# Mutating a minibinder against a PilZ domain

The surface covered by this binder was a patch of β-strands, bordered by helices and loops, on a PilZ domain-containing protein from Gammaproteobacteria. The 93-residue minibinder lay across it using mainly its first and fourth helices. All structures and outcomes here came from computational prediction, and real binding may differ.

Target sequence: MTHNCSKEHDRELERHIINGDVDVYDSLRDMYVGRLVNIHTQGLMVMGDLSLEEDRLYTLDLHLPEPVNDQMVIHLGVDCLWTREADLAGKYWIGFSIIDASSQALQSIQALVERLGESY

Starting binder: SNEGLREGLVAIFVAFMKDAGLTEEQIEKFADLFEEIADMIANGEIQTNEEVMETVQEEVDKLAEEFPEIEHKTKKQVAYVMTMLALNFLANQ

Modelled complex:
Amino acid sequence: MTHNCSKEHDRELERHIINGDVDVYDSLRDMYVGRLVNIHTQGLMVMGDLSLEEDRLYTLDLHLPEPVNDQMVIHLGVDCLWTREADLAGKYWIGFSIIDASSQALQSIQALVERLGESY
Amino acid sequence: SNEGLREGLVAIFVAFMKDAGLTEEQIEKFADLFEEIADMIANGEIQTNEEVMETVQEEVDKLAEEFPEIEHKTKKQVAYVMTMLALNFLANQ
Repeated sequence: MTHNCSKEHDRELERHIINGDVDVYDSLRDMYVGRLVNIHTQGLMVMGDLSLEEDRLYTLDLHLPEPVNDQMVIHLGVDCLWTREADLAGKYWIGFSIIDASSQALQSIQALVERLGESY
Repeated sequence: SNEGLREGLVAIFVAFMKDAGLTEEQIEKFADLFEEIADMIANGEIQTNEEVMETVQEEVDKLAEEFPEIEHKTKKQVAYVMTMLALNFLANQ
């Protein structure tokens, strides 16, 4: 399947991150965290501009580019499991476990996962 | 499509592993492992989130024994990323 150089793979990832259009905010501190890379009902990954503290709880607002179940925002309680500086200057990979989500939030996550599958 | 989704997920995994400092050999091996797990999901051999999580943990631990030079925290992050991507793939079957 993959037969191209790493340059082509990097371009594909950039398209996902740049065009992902789900912006993630720390709702308690009203701070931008980054863009969504991947999500499931058990966790999410973000590519962001700042490092978060590992083993710390956060409340996140995921801002959707279009409504899902008449909602533009998904509210989540999360545990920051890890952060890792990317080779791209000033960027961080951030992995979270989802520890608190309403049933509506879970439904919205499931719909978002399906949309991401359609987009690839 | 499942093919397009799978390619996108592999690209995310490869990008993460490059940023994590894995060698080309290590990246190839872990990407091949992800493809193997994706095959098991596609053919119905793995059907639940718990099966994905258990299989990824087991297989990453085994493969990582071939590469003791990889830092322990990095091995955990590789397993986490592979798990998240495999769960996404399962959710779209």

Every mutation was made in the binder, and each mutant was compared with its parent, the best design up to that point.

## 1. Positions 19 and 92

With aspartate 19 to histidine and asparagine 92 to tyrosine, predicted binding weakened. In the parent, Asp19 of the first helix hydrogen-bonded to the target's Trp93 and Asp87 backbone, while Asn92 of the fourth bonded to the backbone of target Val113. The mutant could not be placed reliably, and neither mutation could be blamed separately.

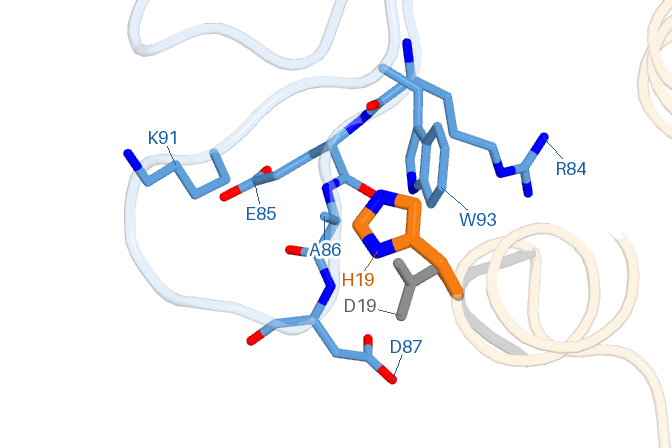
Aspartate 19 to histidine, overlaid on the parent's pose near target Asp87 and Trp93, with the old side chain gray, the new orange and target residues blue. Dashes in these pictures mark polar contacts in a single prediction; the text follows the consensus of the predictions, so the two can differ.

## 2. Positions 14 and 19

For valine 14 to isoleucine with aspartate 19 to glutamate, the computed verdict was an impaired binder. Val14 had made no consistent contact, and the mutant's placement was uncertain. Glutamate preserves charge but adds length, which may have spoiled the hydrogen bonds at 19, although Ile14 could also have contributed.

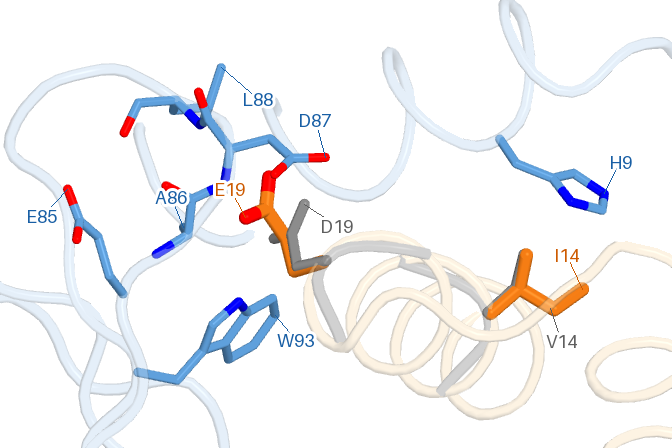
Valine 14 to isoleucine and aspartate 19 to glutamate, overlaid on the parent's pose, with target His9, Asp87 and Trp93.

## 3. Position 8

Applied to the parent, glycine 8 to histidine was predicted to favor binding strongly. Glycine, in the first helix, had only grazed the target's His16 and Tyr120. Histidine packed against Tyr120 and hydrogen-bonded to it, apparently filling vacant space with a ring capable of both. This mutant became the parent.

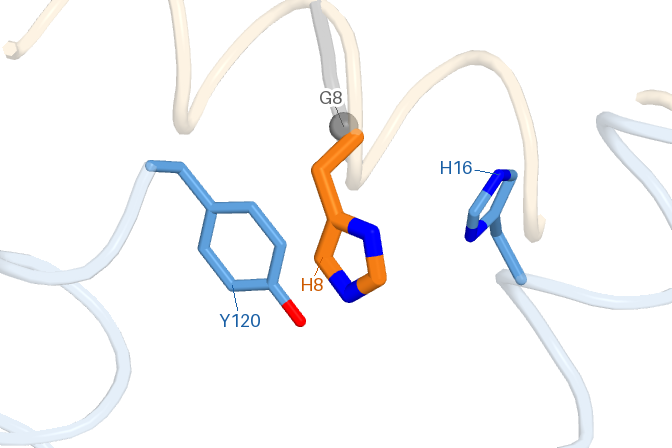
Glycine 8 to histidine, beside target His16 and Tyr120.

## 4. Position 8

The histidine 8 to valine mutant was expected to bind far more weakly than its parent. Valine packed against target His16 and Tyr120 but could not keep the hydrogen bond, suggesting that nonpolar contact alone was insufficient. His8 stayed.

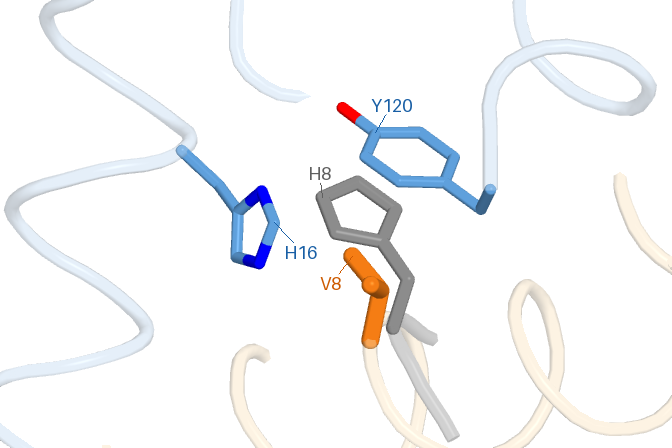
Histidine 8 to valine, beside target His16 and Tyr120.

## 5. Position 80

With tyrosine 80 to tryptophan, modelled binding improved. Tyrosine, in the fourth helix, had packed on the target's Met45, Leu81, Trp82 and Gly95 and hydrogen-bonded to the backbone of Leu44 and Phe96. Tryptophan surrendered those bonds but extended the packing to Phe96. Fuller coverage of this nonpolar patch probably outweighed the loss, and Trp80 was carried forward.

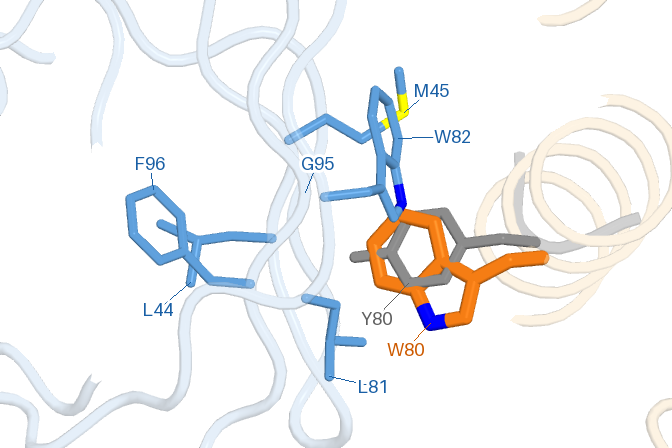
Tyrosine 80 to tryptophan, among target Met45, Leu81, Trp82 and Phe96.

## 6. Positions 19 and 91

For aspartate 19 to arginine with alanine 91 to glutamine, the prediction was a severely impaired binder. Ala91 had lightly brushed target His40 and Val113. Arginine might have seemed a natural partner for the target's Asp87, but the binder adopted a different pose in which neither new residue held a contact.

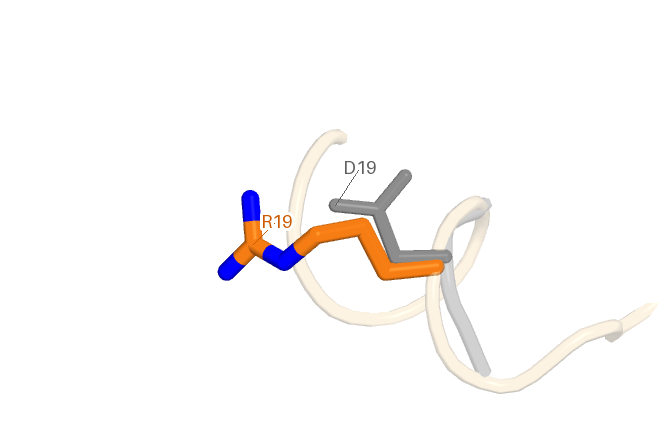
Aspartate 19 to arginine, with the parent overlaid on the mutant's pose and no target residue near enough to draw.

## 7. Position 88

Asparagine 88 to tyrosine was computed to disfavor binding. Asparagine had hydrogen-bonded to the target's Asn38 and Ile39 backbone. Tyrosine bonded instead to the backbone of Val113 and Gly117, and the binder's Met84 lost its backbone bond to Asn38. The new bonds apparently did not compensate for the old network along the strand.

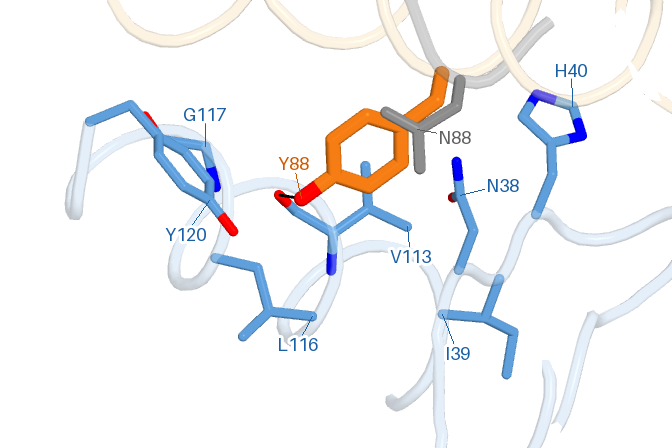
Asparagine 88 to tyrosine, near target Asn38, Ile39, Val113 and Gly117.

## 8. Position 87

The leucine 87 to phenylalanine mutant was expected to bind much less tightly. Both side chains packed on target His40 and Gln42, but the binder's neighboring Asn88 lost its bond to the target's Ile39 backbone. The rigid ring may have nudged the helix, though the contacts only partly explained so large an effect.

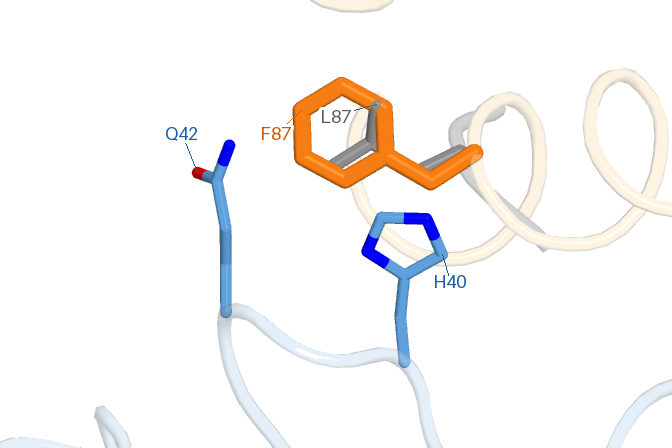
Leucine 87 to phenylalanine, against target His40 and Gln42.

## 9. Position 19

With aspartate 19 to tyrosine, predicted binding fell sharply, and no dependable pose emerged. This mutation stood alone, so it implicated position 19 directly. A short hydrogen-bond acceptor seemed to suit the site between the target's Asp87 backbone and Trp93, despite the like charge nearby.

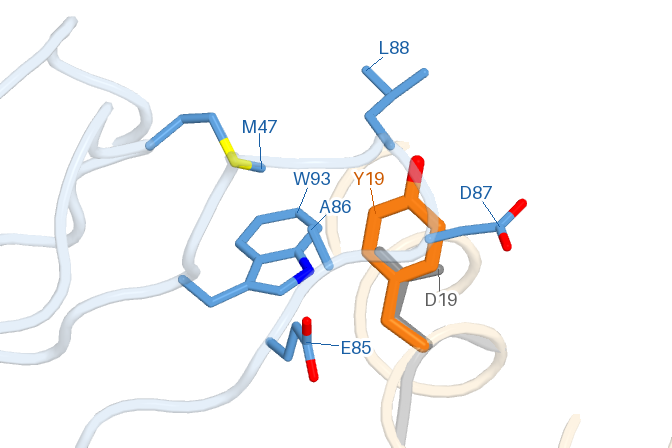
Aspartate 19 to tyrosine, overlaid on the parent's pose near target Ala86, Asp87 and Trp93.

## 10. Positions 77 and 87

For glutamine 77 to tyrosine with leucine 87 to phenylalanine, the modelled result was a greatly impaired binder. Gln77 had packed on target Trp82 and hydrogen-bonded to Arg84. The mutant's pose was unresolved, and because Phe87 had been damaging alone, the effect of Tyr77 remained unknown.

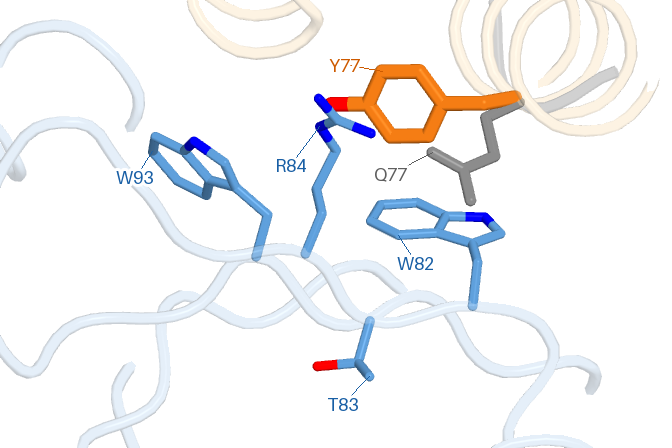
Glutamine 77 to tyrosine, near target Trp82 and Arg84.

## 11. Position 77

Applied to the parent, glutamine 77 to arginine was predicted to disfavor binding heavily. No convincing complex formed in the model. A positive charge replacing the partner of the target's Arg84 plausibly caused repulsion.

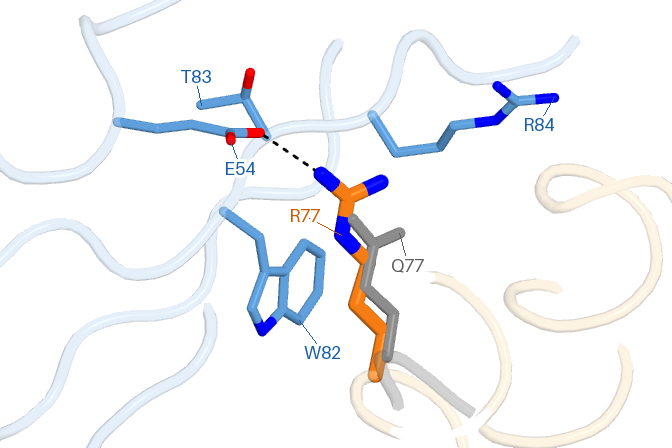
Glutamine 77 to arginine, near target Glu54, Trp82 and Arg84.

## 12. Position 77

The glutamine 77 to leucine mutant was expected to bind about as tightly as its parent. Leucine kept the packing on target Trp82 without the hydrogen bond to Arg84, so that bond appeared dispensable. The parent was retained.

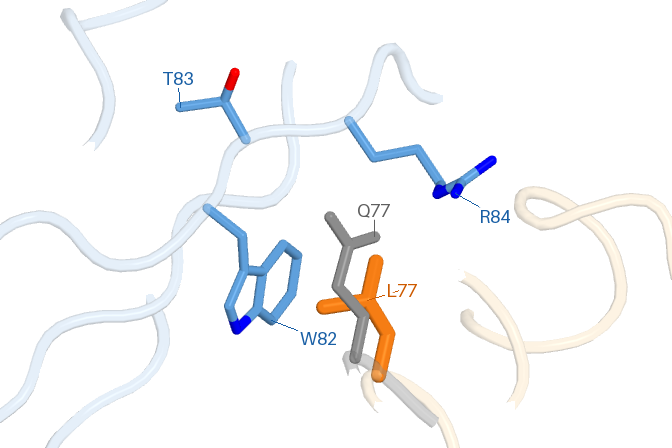
Glutamine 77 to leucine, near target Trp82 and Arg84.

## 13. Positions 11 and 77

With alanine 11 to glutamate and glutamine 77 to isoleucine, computed binding improved. Ala11 had lacked a stable contact, whereas glutamate reached from the first helix to pack on and hydrogen-bond with target His16. Isoleucine packed on target Trp82, as leucine had, and the binder's Ala20 gained a backbone bond to target Arg84. Both mutations were carried forward, their separate contributions unknown.

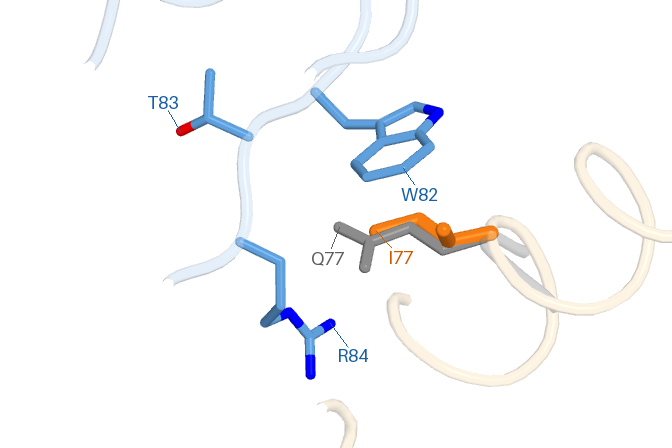
Glutamine 77 to isoleucine, near target Trp82 and Arg84.

## 14. Positions 87 and 88

For leucine 87 to serine with asparagine 88 to valine, the predicted verdict was a much poorer binder. Serine still touched target His40, but valine met Ile18 and lacked asparagine's bonds to Asn38 and Ile39. The binder's His8 and Glu11 also lost their bonds to target His16, suggesting that the disturbance spread to the first helix.

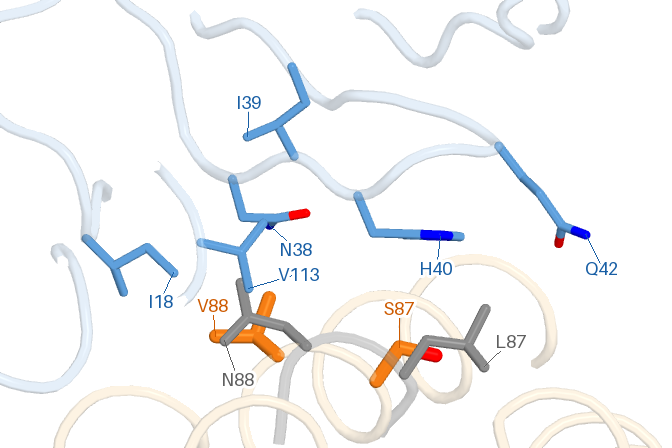
Leucine 87 to serine and asparagine 88 to valine, near target Ile18, Asn38 and His40.

## 15. Positions 5 and 87

Together, leucine 5 to valine and leucine 87 to alanine were modelled as disfavoring binding. Val5 still met target Gly117 and Tyr120, and Ala87 still met His40, but the binder's Met84 lost its backbone bond to target Asn38. Either smaller side chain may have packed less snugly.

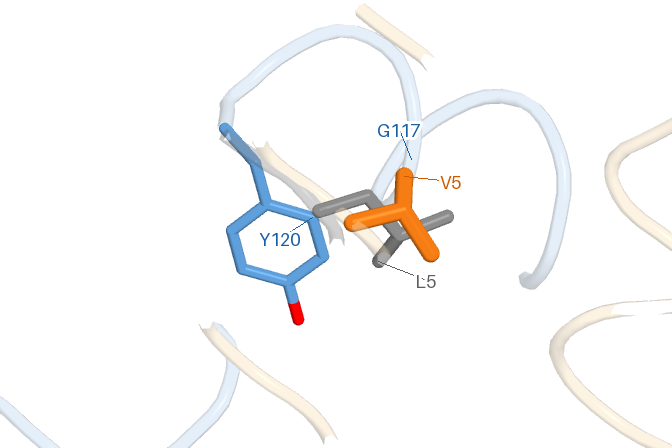
Leucine 5 to valine, beside target Gly117 and Tyr120.

## 16. Positions 11 and 16

The mutant combining glutamate 11 to leucine and phenylalanine 16 to leucine was expected to bind far more weakly. Leu11 traded the hydrogen bond with target His16 for packing on His9, Glu12 and Leu13. Leu16 retained contact with target Trp82 and Trp93 but not Arg84. Either the missing carboxylate or the missing aromatic face could have been responsible.

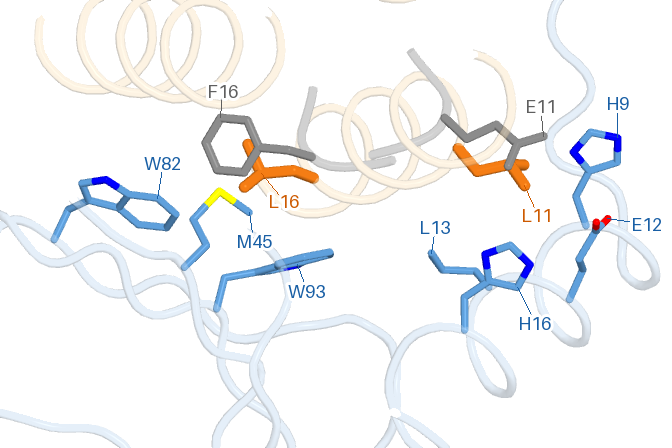
Glutamate 11 to leucine and phenylalanine 16 to leucine, with target Leu13, His16, Trp82 and Trp93.

## 17. Positions 11 and 87

With glutamate 11 to alanine and leucine 87 to valine, predicted binding weakened. Alanine gave up the bond to target His16 and scarcely reached Ile17. Valine still packed on target His40, but the binder's Met84 again lost its bond to Asn38. The result was consistent with a useful role for Glu11, without isolating it.

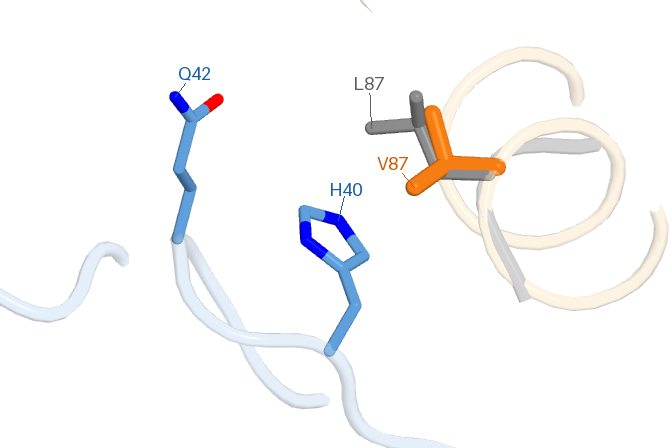
Leucine 87 to valine, beside target His40 and Gln42.

## What the target wanted

The best design was mutant 13, carrying His8, Glu11, Ile77 and Trp80. Its interface was modelled with confidence, and it was predicted to bind far better than the starting design.

Final binder: SNEGLREHLVEIFVAFMKDAGLTEEQIEKFADLFEEIADMIANGEIQTNEEVMETVQEEVDKLAEEFPEIEHKTKKIVAWVMTMLALNFLANQ

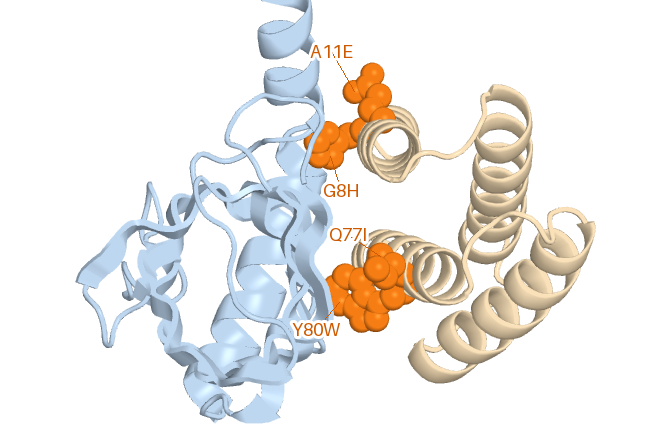
The final complex, with the target pale blue, the binder pale orange and the mutated side chains as orange spheres.

The predictions favored a nonpolar center flanked by well-placed hydrogen bonds. At the center, a large aromatic at binder position 80 covered target Met45, Leu81 and Trp82. Phe16 lay against the target's tryptophans, and position 77 accepted glutamine or an aliphatic side chain against Trp82.

Around that center, the models preferred histidine at 8 for target Tyr120, the short aspartate at 19 for Trp93 and the Asp87 backbone, and asparagine at 88 for Asn38 and Ile39. Glutamate at 11, facing target His16, and leucine at 5 were supported only by paired mutations. Leucine at 87, against target His40, was never bettered.

The predictions argued against positive charge at 77 near target Arg84, a small nonpolar residue at 8, and bulky rings at 19, 87 or 88.